Scientist: The surface this minibinder covers is mostly beta strand, with an exposed edge beside a hydrophobic patch. It belongs to an Hcp1 family type VI secretion system effector from Acidobacteriaceae.

The target is: MAVDFFLELDEINGESKDAKHTDQITIQSFSWGARQHTSVSGTGGSGAGRATLADLMVTKEYDASSGPIYKALLLGTHIKTGVLSAVKSGGDGSAFLTISLGELFITSIQIGASNETPTESVTFSYNHIETAYMQQMENGQIQAKAPVIYDLKANQVS

The starting binder is: SPDDEDLAAVGKAFVDYARSLVALFKKGGTPEEFDQAAEDFKRTMDQIKKDNPSADFELEWIRTEDKEAGDIENIFRFTARSRQ

Colleague: The binder's second strand pairs with that edge, and its first helix lies across the patch. All structures here are computed, and each effect on binding is a judgment from the modelled interface, not a measurement. Each trial builds on the best design so far, the reference.

Scientist: What about L to K at position 7, in the binder's first helix?

Colleague: It is predicted to be beneficial and becomes the reference. Lysine keeps leucine's contacts with target M1 and K88, while binder A8 and V10 take over against target F96. The helix may simply settle better.

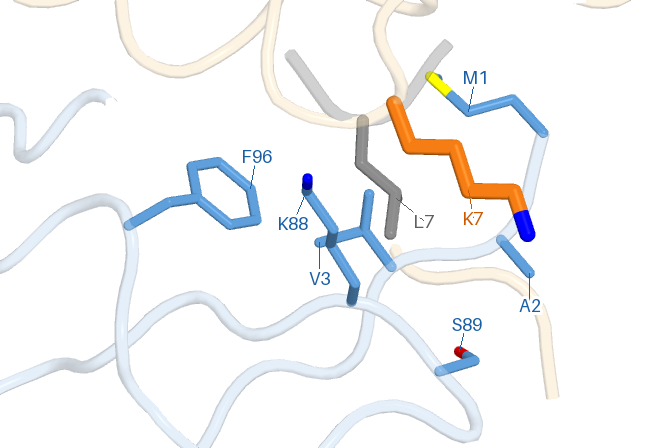
L to K at position 7, with the old side chain gray, the new one orange and target residues, including M1, K88 and F96, blue. Each close-up shows one of several predicted models, with close polar atoms joined by dashes; a bond that most other predictions lack is treated as absent in the text.

Scientist: Along the pairing strand and beyond, what about R to K at position 77, F to N at 78 and A to V at 80?

Colleague: Together they are predicted to be strongly damaging. Positions 77 and 80 keep their contacts, but asparagine loses phenylalanine's packing against target F30, and binder Y17 leaves target W32. Lost aromatic packing is a plausible cause, though no substitution is isolated.

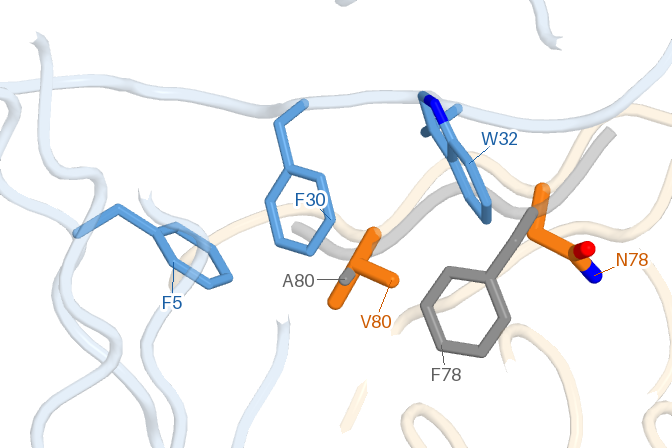
A to V at position 80 and F to N at 78, with target F5, F30 and W32.

Scientist: And E to D at position 73, on that strand?

Colleague: That is predicted to be neutral, so the reference stays. The shorter acid keeps the salt bridge to target R35, trading packing against it for a hydrogen bond to target H37.

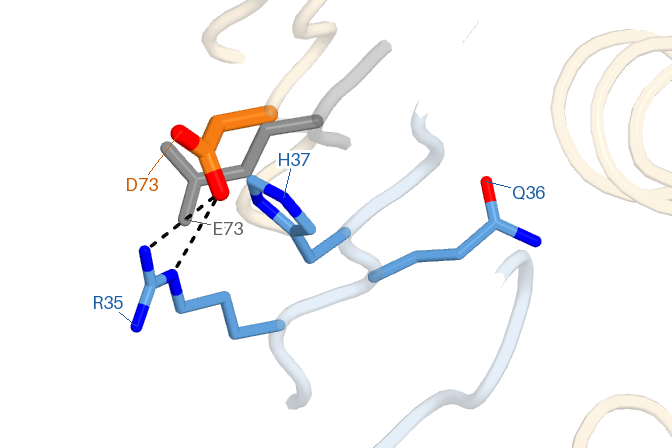
E to D at position 73, with target R35, Q36 and H37.

Scientist: How does F to I at position 25, late in the first helix, fare?

Colleague: It is predicted to be tolerated, but is not kept. Phenylalanine rests against target A51; isoleucine also reaches T52 and L53, without evident benefit.

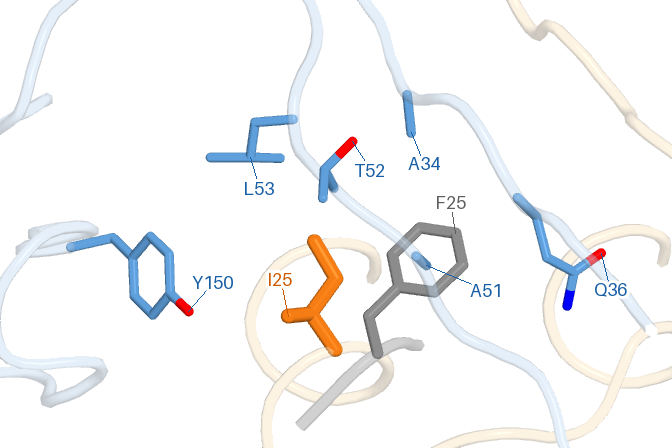
F to I at position 25, with target A51, T52 and L53.

Scientist: Suppose we combine G to M at position 11, I to E at 75 and R to V at 77?

Colleague: That is computed to be highly unfavorable, with no reliable placement of the binder. In the reference, helix residue G11 grazes target F96, L97 and Y133, while strand residues I75 and R77 lie by target A34 and S31, respectively. Methionine might crowd the patch, but the effects cannot be separated.

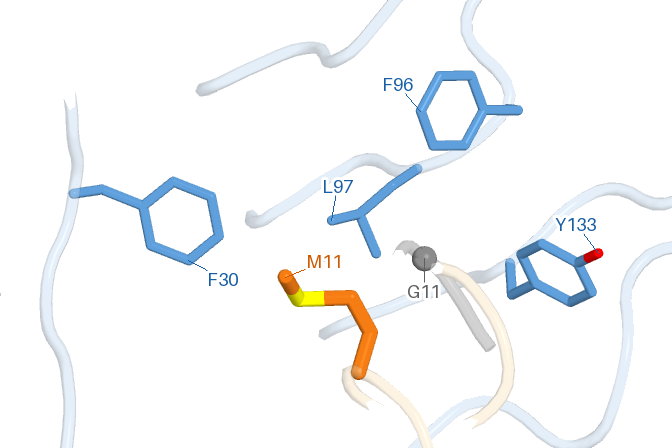
G to M at position 11, overlaid on the reference pose, with target F96, L97 and Y133.

Scientist: What about N to D at position 74, in mid-strand?

Colleague: This is predicted to be strongly deleterious. Backbone pairing with target Q36 survives, but the side-chain hydrogen bond to it disappears. Aspartate lacks asparagine's donor group, which may matter while this position faces Q36.

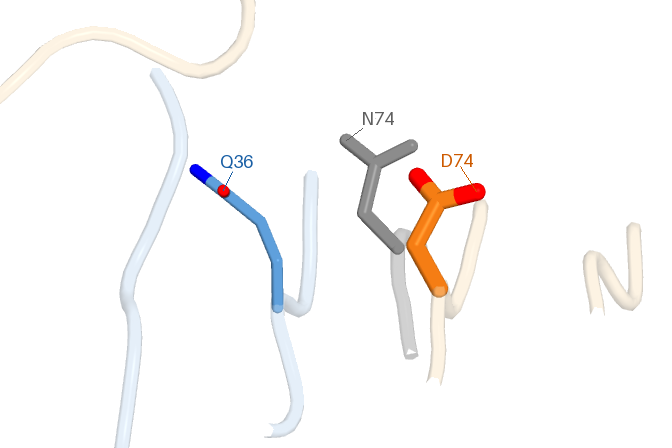
N to D at position 74, with target Q36.

Scientist: And F to S at position 14, R to L at 77 and S to F at 82?

Colleague: The set is predicted to be severely damaging, and where the binder sits becomes uncertain. Binder F14 normally nestles among target F30, W32, L97, I99 and T131, binder R77 touches target S31, and loop residue S82 hydrogen-bonds to target V3 and Q28. Emptying the hydrophobic patch or crowding the loop could each contribute.

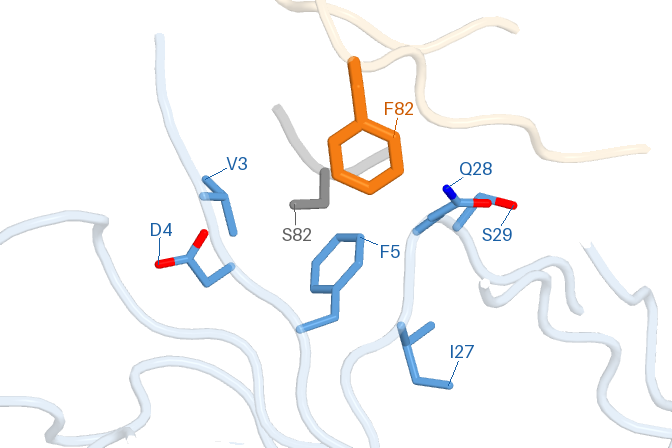
S to F at position 82, overlaid on the reference pose, with target V3, F5 and Q28.

Scientist: What does R to E at position 19, in the first helix, do?

Colleague: It is computed to be unfavorable. Both side chains touch target V148, but glutamate cannot donate arginine's hydrogen bond to the backbone of target A146, which may explain the cost.

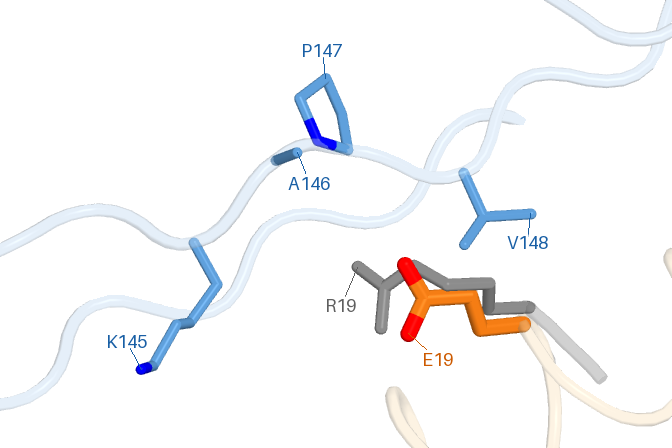
R to E at position 19, with target A146 and V148.

Scientist: Early in the strand, how about D to H at position 71?

Colleague: It is predicted to be neutral. Aspartate only brushes target H37, T38 and S39; histidine leans against H37 and S39, apparently adding little.

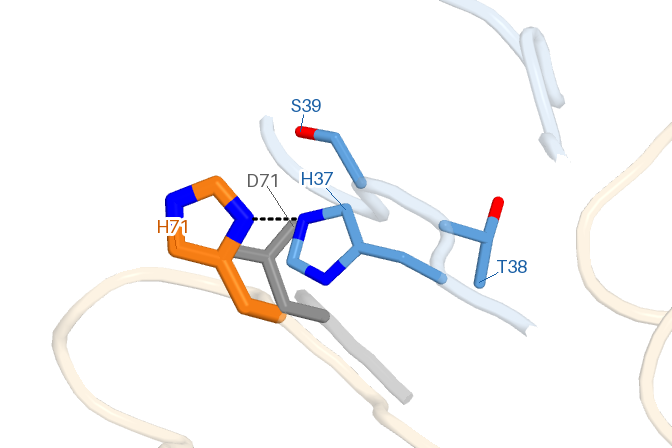
D to H at position 71, with target H37, T38 and S39.

Scientist: And D to Q at position 71?

Colleague: That is predicted to be tolerated. Glutamine touches and hydrogen-bonds to target H37, yet the extra contact brings no clear gain, so aspartate stays.

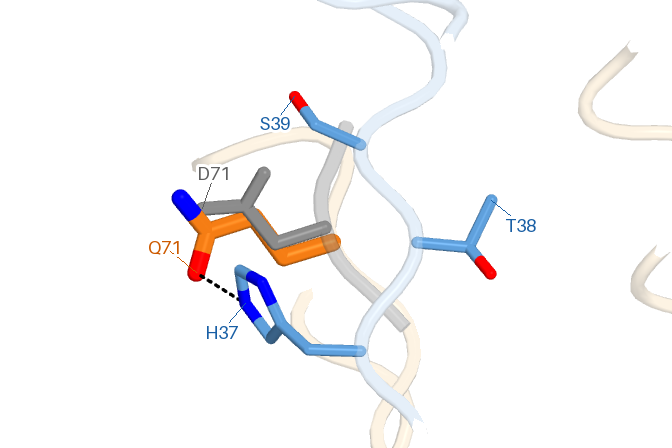
D to Q at position 71, with target H37, T38 and S39.

Scientist: What about D to A at position 6, early in the first helix?

Colleague: It is predicted to be advantageous and joins K7 in the reference. Aspartate has no lasting contact, whereas alanine meets target M1, and binder D3 gains a salt bridge to target K88. The pose also shifts: binder Y17 leaves target W32, and binder A80 pairs with target Q28 instead of F30. The gain may reflect this rearrangement as much as the new nonpolar contact.

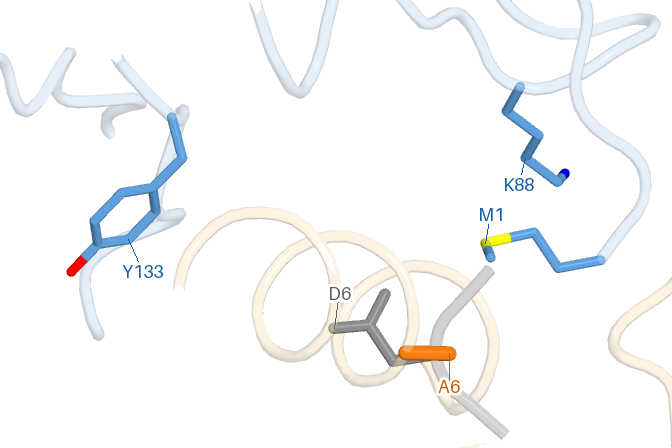
D to A at position 6, with target M1, K88 and Y133.

Scientist: Further along that helix, K to Q at position 12?

Colleague: The substitution is predicted to be strongly deleterious. Glutamine keeps lysine's packing against target Y133 and even adds a hydrogen bond. Binder D3 and S54 each lose an interaction with target M1, but the contacts do not readily explain so large an effect.

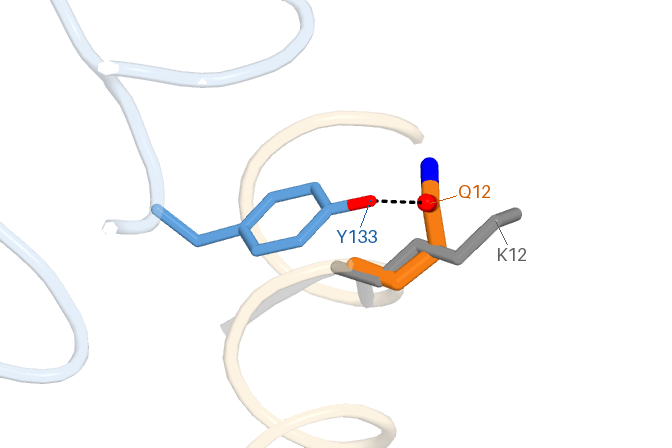
K to Q at position 12, with target Y133.

Scientist: How about F to Y at position 34, F to L at 57 and A to L at 80?

Colleague: This trial is predicted to be neutral, leaving the reference unchanged. In the second helix, tyrosine keeps the contacts with target A34, Q36 and A51. In the loops, position 57 moves from target M1 and V3 to F5, while position 80 adds target V3 and D4. Binder S54 loses its hydrogen bonds to target M1, so gains and losses may cancel.

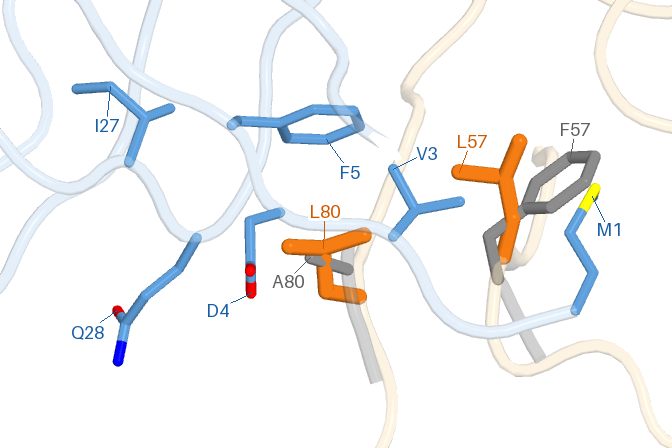
A to L at position 80 and F to L at 57, with target M1, V3, D4 and F5.

Scientist: And F to I at position 25, A to L at 55 and I to R at 75?

Colleague: The combination is computed to be favorable, and all three enter the reference. Binder I25 adds target L53, and loop residue L55 rests against target M1, which alanine only skims. At 75, isoleucine offers only packing, against target S31, W32 and G33; arginine hydrogen-bonds to target S31 and the backbone of D55 while touching W32 and M57. Its long stem and polar tip seem well suited, though this trial cannot assign credit.

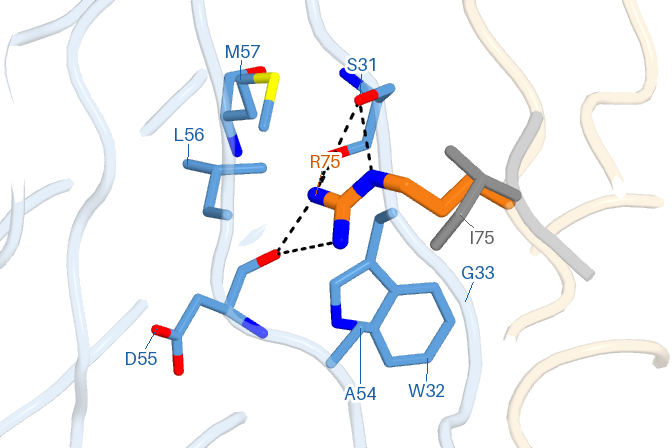
I to R at position 75, with target S31, W32, D55 and M57.

Scientist: What about I to L at position 25?

Colleague: It is predicted to be tolerated, and isoleucine stays. Leucine retains target A51, T52 and L53 and adds Y150. This site seems to accept several bulky hydrophobic shapes.

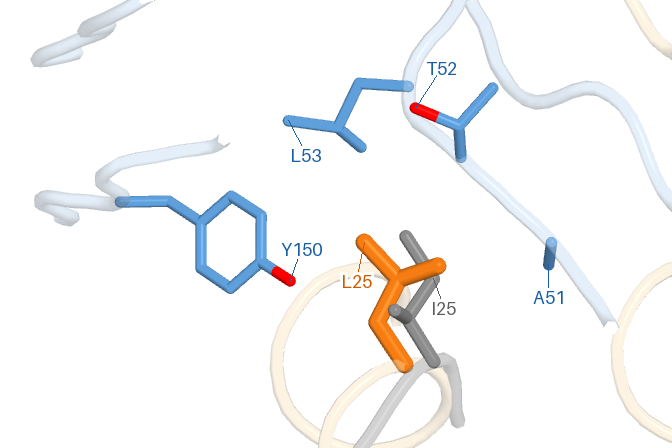
I to L at position 25, with target A51, T52, L53 and Y150.

Scientist: And V to S at position 15, N to E at 74 and F to L at 78?

Colleague: Together they are predicted to be neutral and are not kept. On the helix, serine retains target Y133 but loses T131 and A132. Leucine preserves phenylalanine's packing against target F5 and F30. In the shifted pose, position 74 makes only backbone hydrogen bonds, with target A34, which may be why an acid is acceptable here.

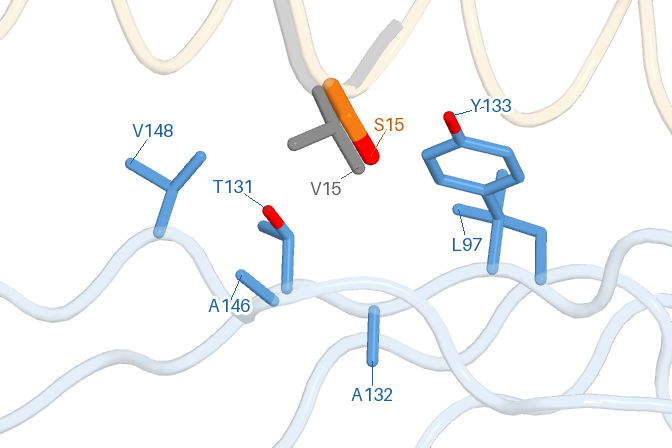
V to S at position 15, with target T131, A132 and Y133.

Scientist: Which design ranks highest overall?

Colleague: The one carrying A6, K7, I25, L55 and R75, a combination predicted to be strongly advantageous over the start. Its sequence is: SPDDEAKAAVGKAFVDYARSLVALIKKGGTPEEFDQAAEDFKRTMDQIKKDNPSLDFELEWIRTEDKEAGDIENRFRFTARSRQ

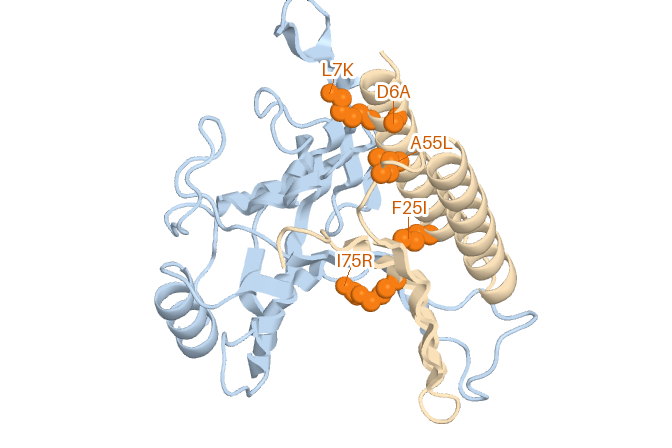
The final complex, with the target pale blue, the binder pale orange and side chains that differ from the start as orange spheres.

Scientist: So what does this target want from a binder?

Colleague: The predictions favor a strand paired along the target's edge from Q28 to T38, beside a helix presenting hydrophobic F14, L21 and a bulky nonpolar residue at 25. On that helix they prefer alanine at 6, lysine at 7 and 12, and arginine at 19. The strand appears suited by a hydrophobic residue at 78 and by R75, at least alongside I25 and L55, while 71 and 73 accept the polar alternatives tried.

They disfavor glutamine at 12, glutamate at 19, and aspartate at 74 when it faces target Q36. Less certainly, since these come in combinations, they argue against bulk at 11 or 82, an acid at 75, and small polar side chains at 14 or 78.